Biochemist: The target is the HMA domain of mercuric reductase from Bacillus cereus.

Target sequence: KKYRLNVEGMTCTGCEEHIAVALENAGAKGIEVDFRRGEALFELPYDVDIDIAKTAITDAQYQPG

Starting minibinder: PHFHMMAAAAKAGGLSLEEYVEMLVREEAREVMRLAYAKLPGKPKETRQAVGKAISSIFHKAEEEALETEEPEEIIEEARKTSKEIVEAA

The two are predicted to dock like this:
């Protein structure tokens, strides 16, 4: 299933890569992160709850919307 | 060697300094962040969070400094080395 999340706290290119790797580590695929738009686009398997992705972002110390 | 080849091609191709520096940072930060996520399972959450933030901060500072130098590749490579040392020391 495809998701688009707002993510607060991204200010630079390194922040994008932090979020992208955090989401990848949580099992997401097709990841696109844009710090200028404050958005993350990604896919999760249907049996994986979106809260797992939100927790990965929070654990990286960013705020999912 | 691959990093230096891409840098030379970008300058010859007329990329802005900002576009060039973003390309370098994106490639290098991704690599180091993957290393951190591979090495730090089993460490305290506070340690994992501190390392991730340190990596991002190092590359943010390096990105800013790279815009003021004739050798942006060296600034970004130093950031890569410093951030890898932090991951390995944790």

Structural biologist: Every structure and binding outcome we discuss is a computed prediction rather than a measurement.

Biochemist: What does Met23→Ala + Arg26→Lys + Ser56→Val do to the binder?

Structural biologist: This mutant scores above the starting design and becomes the current lead. Val56 trades serine's hydrogen bond to target His18 for packing against target Gly14 and His18, suggesting that this patch suits a small nonpolar group. Lys26 keeps arginine's contacts with target Thr13, Glu16 and Glu17, and adds a salt bridge to Glu17. Position 23 makes no lasting target contact. No single substitution can take the credit.

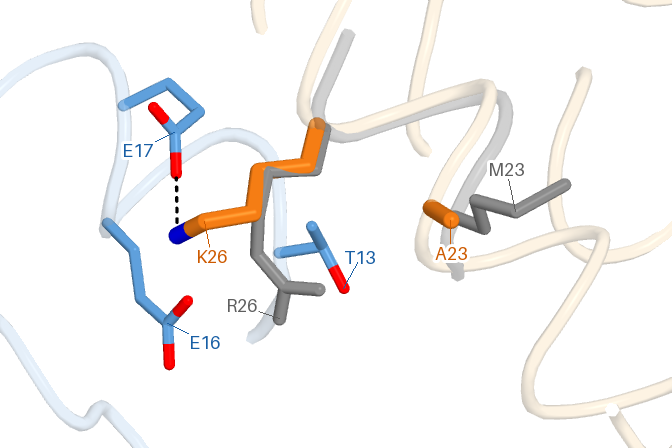
Arg26→Lys and Met23→Ala, with old side chains in gray, new ones in orange, and target Thr13, Glu16 and Glu17 in blue. Each close-up shows one of several predicted models, with close polar atoms joined by dashes; the text counts only contacts that most of the models share.

Biochemist: On that background, what about Lys26→Arg + Met33→Trp + Pro44→Glu?

Structural biologist: It ranks worse. Arg26 loses the bridge to target Glu17 and comes near the positive charge of target Arg36. Trp33 adds contact with Glu17, while loop position 44 stays out of the interface. The binder's Lys45 and Gln49 both lose their bonds to target Asp59, so repulsion or added bulk may be shifting the fit.

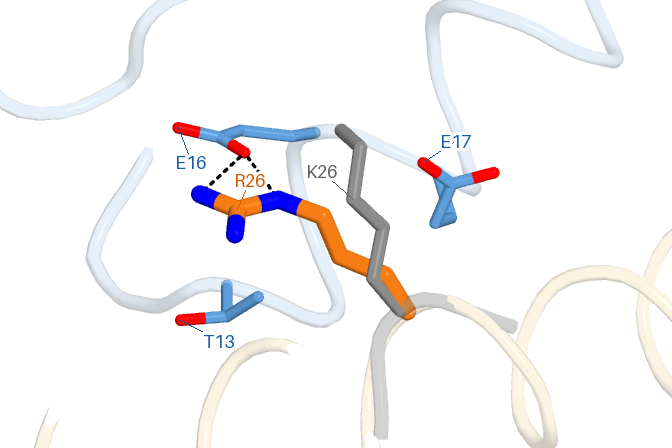
Lys26→Arg with target Thr13, Glu16 and Glu17.

Biochemist: How does Arg30→Asn + Gln49→Lys + Lys53→Val fare?

Structural biologist: Predicted affinity is far lower, and no reliable binding arrangement emerges. In the current lead, Arg30 pairs with target Glu17, Gln49 hydrogen-bonds to the backbone of target Asp59, and Gln49 and Lys53 lie against target Gln61. Disturbing both contacting helices together may be too costly.

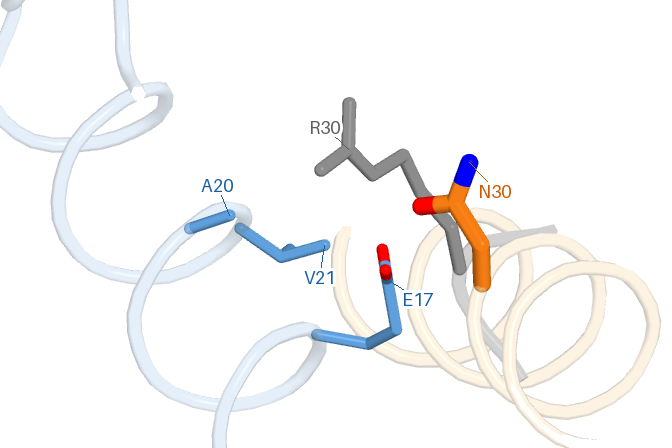
Arg30→Asn with target Glu17, Ala20 and Val21.

Biochemist: And Arg30→Asn + Gly52→Asp + Val56→Ile?

Structural biologist: That scores far below the current lead. Asn30 replaces the salt bridge to target Glu17 with a hydrogen bond, Asp52 hydrogen-bonds to target His18, and Ile56 extends to target Cys15. Binder Lys53 leaves target Gln61. The lost charge pair or a partly buried aspartate could outweigh the new contacts.

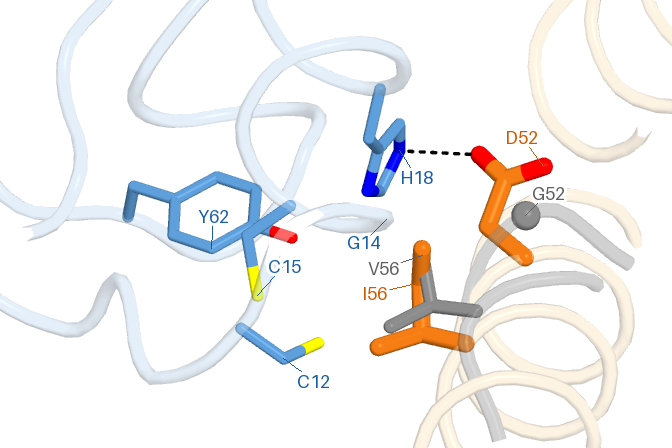
Val56→Ile and Gly52→Asp with target Cys12, Gly14, Cys15, His18 and Tyr62.

Biochemist: What happens with Lys26→Arg + Glu28→Phe + Val56→Ser?

Structural biologist: The mutant ranks worse. Here Arg26 retains all of lysine's contacts, and position 28 has no stable target partner before or after. Ser56 only grazes the patch around target Gly14 and His18, making the loss of valine's packing a plausible cause.

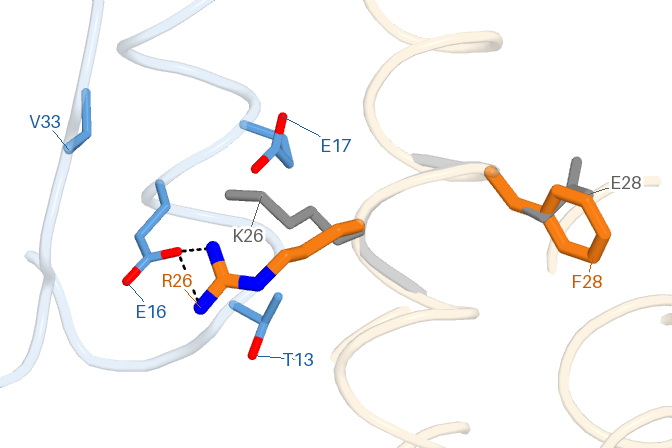
Lys26→Arg and Glu28→Phe with target Thr13, Glu16, Glu17 and Val33.

Biochemist: What about Glu22→Leu + Arg34→Ser + Gln49→Thr?

Structural biologist: Its predicted affinity is much lower. Leu22 gives up the salt bridge to target Arg36. Ser34 loses the one to target Glu24 and hardly reaches target Val21, while Thr49 drops the backbone hydrogen bond to target Asp59. Binder Arg30 picks up Val21 and Glu24, apparently without making up the difference.

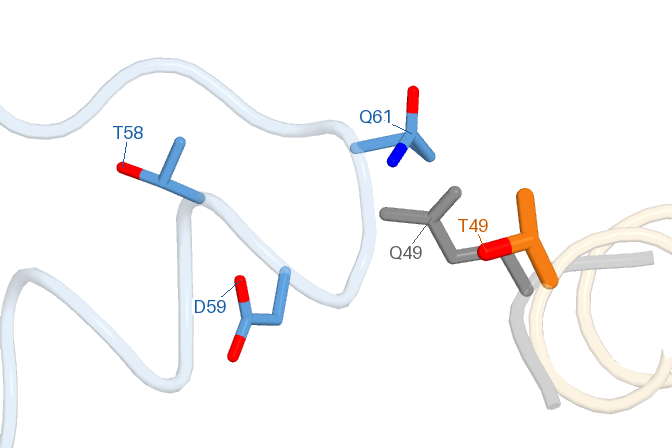
Gln49→Thr with target Thr58, Asp59 and Gln61.

Biochemist: What does Val56→His do alone?

Structural biologist: It ranks far worse, and the binder cannot be placed on the target with confidence. Valine sits against target Gly14 and His18, where a larger, polar ring probably fits poorly.

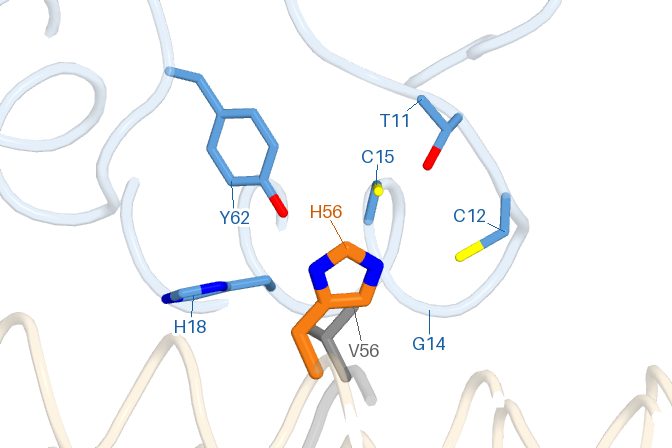
Val56→His with target Thr11, Cys12, Gly14, Cys15, His18 and Tyr62.

Biochemist: And Pro1→Met + Lys26→Arg + Val56→Ser?

Structural biologist: This scores below the current lead. Ser56 recovers its hydrogen bond to target His18, and binder Lys53 bonds to the backbone of target Gln61, but valine's packing is gone. Arg26 loses the bridge to target Glu17 and approaches target Arg36. Position 1 doesn't engage the target, so the reversions are the likelier causes.

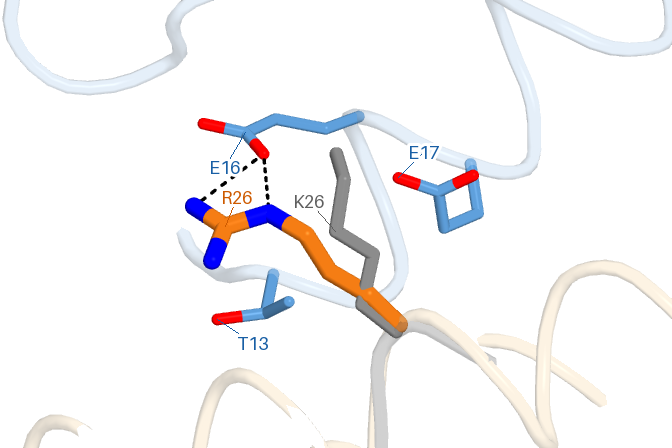
Lys26→Arg with target Thr13, Glu16 and Glu17.

Biochemist: How does Val56→Gly compare?

Structural biologist: Predicted affinity is far lower. Glycine has no side chain to rest on target Gly14 and His18, and it may also loosen the binder's third helix. Together with the histidine result, this points to a compact nonpolar side chain here.

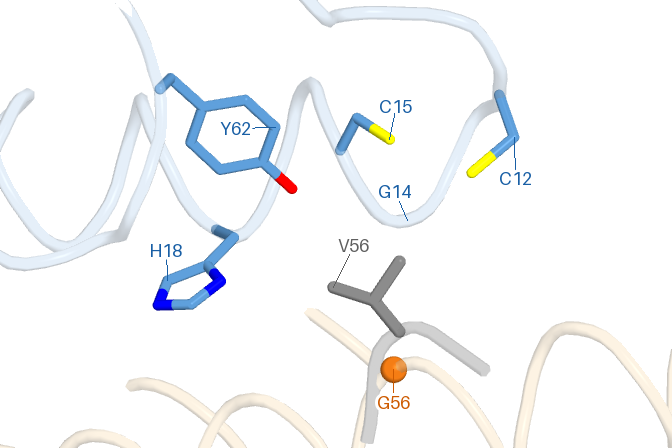
Val56→Gly with target Cys12, Gly14, Cys15, His18 and Tyr62.

Biochemist: What comes of Glu22→Asp + Met33→Ser + Gln49→Trp?

Structural biologist: It ranks far worse, with no trustworthy model of the complex. Aspartate shortens the reach toward target Arg36, serine removes nonpolar bulk that covered target His18 and Val21, and tryptophan replaces the amide bonded to target Asp59. Any of these might contribute.

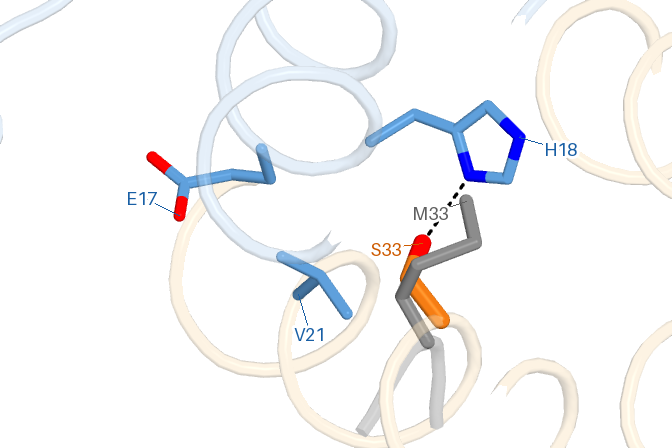
Met33→Ser with target Glu17, His18 and Val21.

Biochemist: What about Gly52→Trp?

Structural biologist: Predicted affinity is higher, and this mutant becomes the current lead. Glycine scarcely reaches target His18, whereas tryptophan lies against both His18 and target Ala60, probably filling unused space. Binder Tyr37 also gains a hydrogen bond to His18. Those gains seem to outweigh losing Lys26's bridge to target Glu17 and Lys53's contact with target Gln61.

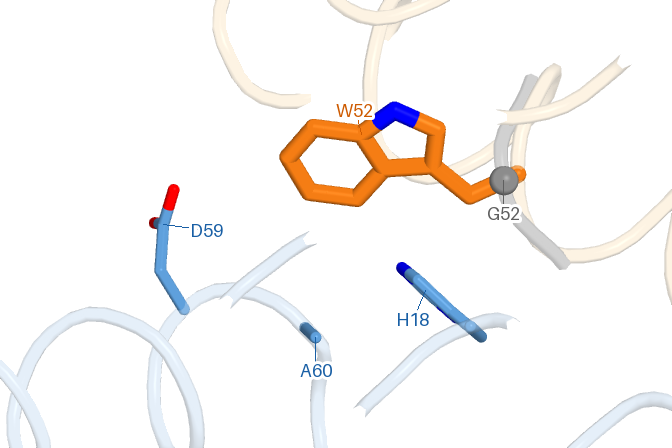
Gly52→Trp with target His18, Asp59 and Ala60.

Biochemist: With Trp52 in place, how does Ala10→Lys + Met33→Leu + Thr69→Ser do?

Structural biologist: It ranks better, so all three substitutions join the current lead. Leu33 keeps methionine's contacts with target His18 and Val21 and adds target Glu17, which binder Ala29 releases. Positions 10 and 69 have no persistent target contacts. Leucine's branched shape may fit more snugly, though its effect isn't isolated.

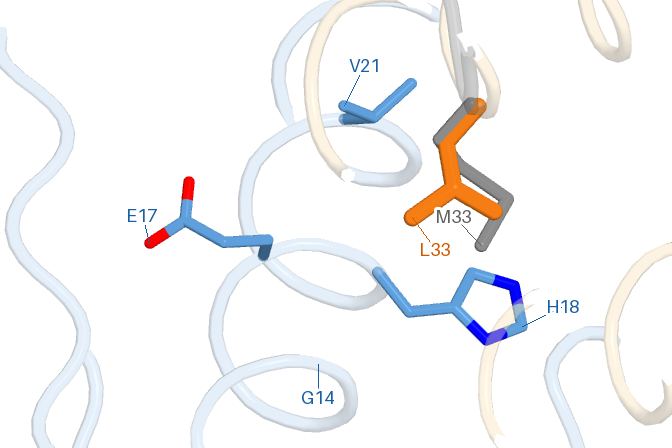
Met33→Leu with target Gly14, Glu17, His18 and Val21.

Biochemist: And Lys26→Leu + Tyr37→Arg + His60→Asn?

Structural biologist: The mutant scores far below the current lead and has no dependable predicted placement. It removes the charge paired with target Glu16, the tyrosine ring spanning target His18, Val21, Ala22 and Asn25, and the histidine touching target Cys12. Their individual costs can't be separated.

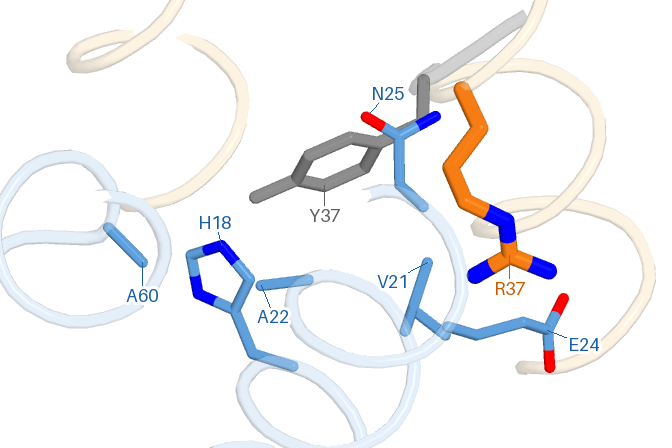
Tyr37→Arg, overlaid on the earlier design's pose, with target His18, Val21, Ala22, Glu24, Asn25 and Ala60.

Biochemist: What does Leu33→Phe do?

Structural biologist: It ranks about the same, so Leu33 stays. Phenylalanine still covers target His18 and Val21, and contact with target Glu17 passes back to binder Ala29. Binder Val56 loses its packing on target Gly14 and His18, so the ring may redistribute contact without a net gain.

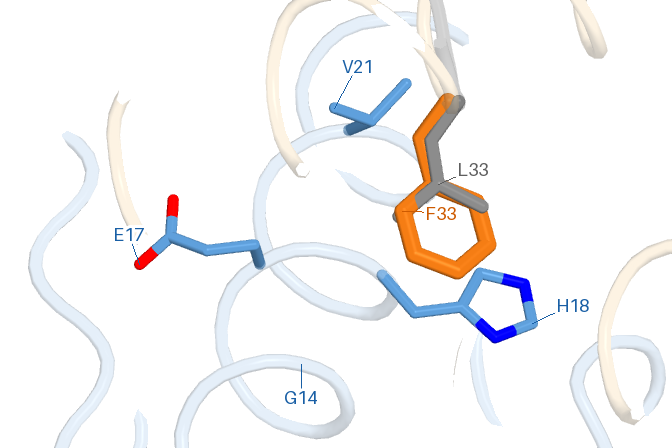
Leu33→Phe with target Gly14, Glu17, His18 and Val21.

Biochemist: How about Ala29→Tyr?

Structural biologist: Predicted affinity is much lower. Alanine just brushes target Glu17, while tyrosine reaches target Gly14 and hydrogen-bonds to target His18. Other contacts appear, including a salt bridge from binder Glu18 to target Arg36, but binder Lys26 and Arg34 lose their packing on target Glu17 and Val21, respectively. The contacts alone don't explain so large a drop; the ring may force a less favorable fit.

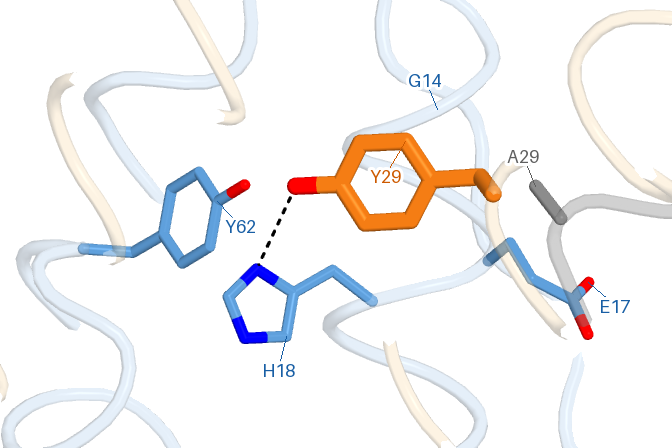
Ala29→Tyr with target Gly14, Glu17, His18 and Tyr62.

Biochemist: What happens with Met5→Glu + Arg34→Lys + Trp52→Phe?

Structural biologist: That ranks far worse. Lys34 preserves the contacts with target Val21 and Glu24, and position 5 stays off the interface. Phe52 keeps target His18 but loses target Ala60, while binder Lys45 and Gln49 lose their bonds to target Asp59. Weakening that edge may explain the result, despite new contacts from binder Ala29 and Arg30.

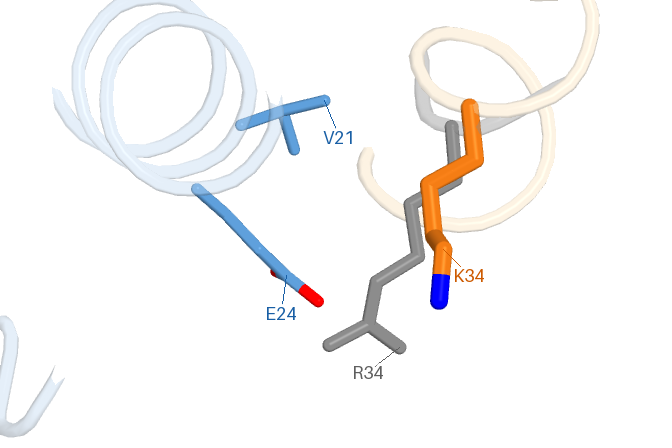
Arg34→Lys with target Val21 and Glu24.

Biochemist: And Glu22→Leu by itself?

Structural biologist: It scores below the current lead. Leucine loses the salt bridge to target Arg36, and both it and binder Val25 come away from target Thr13, although binder Lys26 regains its bridge to target Glu17. Glutamate seems worth keeping even with the negative charge of target Glu16 nearby.

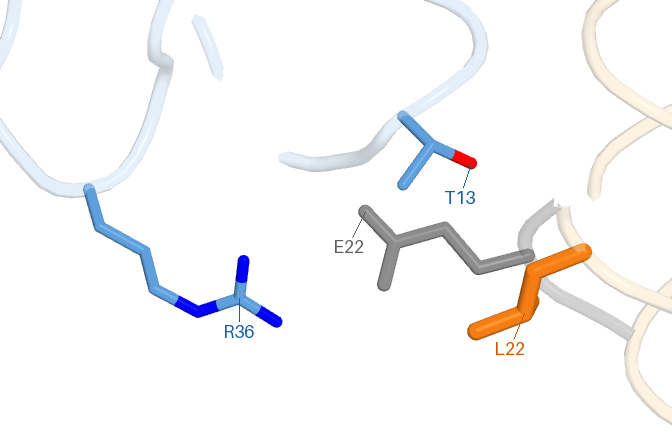
Glu22→Leu with target Thr13 and Arg36.

Biochemist: Which design is best overall?

Structural biologist: The one carrying Ala10→Lys + Met23→Ala + Arg26→Lys + Met33→Leu + Gly52→Trp + Ser56→Val + Thr69→Ser. It ranks far better than the start, and its interface is predicted with confidence.

Final sequence: PHFHMMAAAKKAGGLSLEEYVEALVKEEAREVLRLAYAKLPGKPKETRQAVWKAIVSIFHKAEEEALESEEPEEIIEEARKTSKEIVEAA

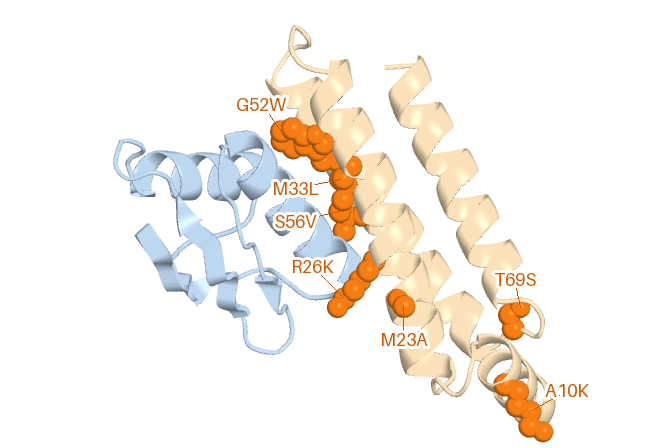
The final complex, with the target in pale blue, the binder in pale orange, and side chains that differ from the start as orange spheres.

Biochemist: What does this target want from a binder?

Structural biologist: The predictions favor nonpolar and aromatic side chains around target His18. Single substitutions support a compact valine at binder position 56, against target Gly14 and Cys15, and a broad tryptophan at 52, reaching target Ala60. Leucine or phenylalanine serves at 33, over target Val21. Binder Tyr37 adds packing and a hydrogen bond to His18, though its contribution isn't isolated.

Around that center, they favor complementary charges: binder Glu22 facing target Arg36, and binder Lys26, Arg30, Arg34 and Lys45 facing target Glu16, Glu17, Glu24 and Asp59, respectively. Of these, only Glu22 is tested alone. Binder Gln49 hydrogen-bonds to the backbone of Asp59, binder Val25 and Glu63 meet target Thr13, and binder His60 rests on target Cys12.

They disfavor glycine or histidine at binder position 56, a bulky tyrosine at 29, leucine at 22, and combinations that strip away the outer salt bridges and hydrogen bonds. An extra hydrogen bond to target His18 is no guarantee of higher predicted affinity; the side chain's fit among its neighbors appears to matter more.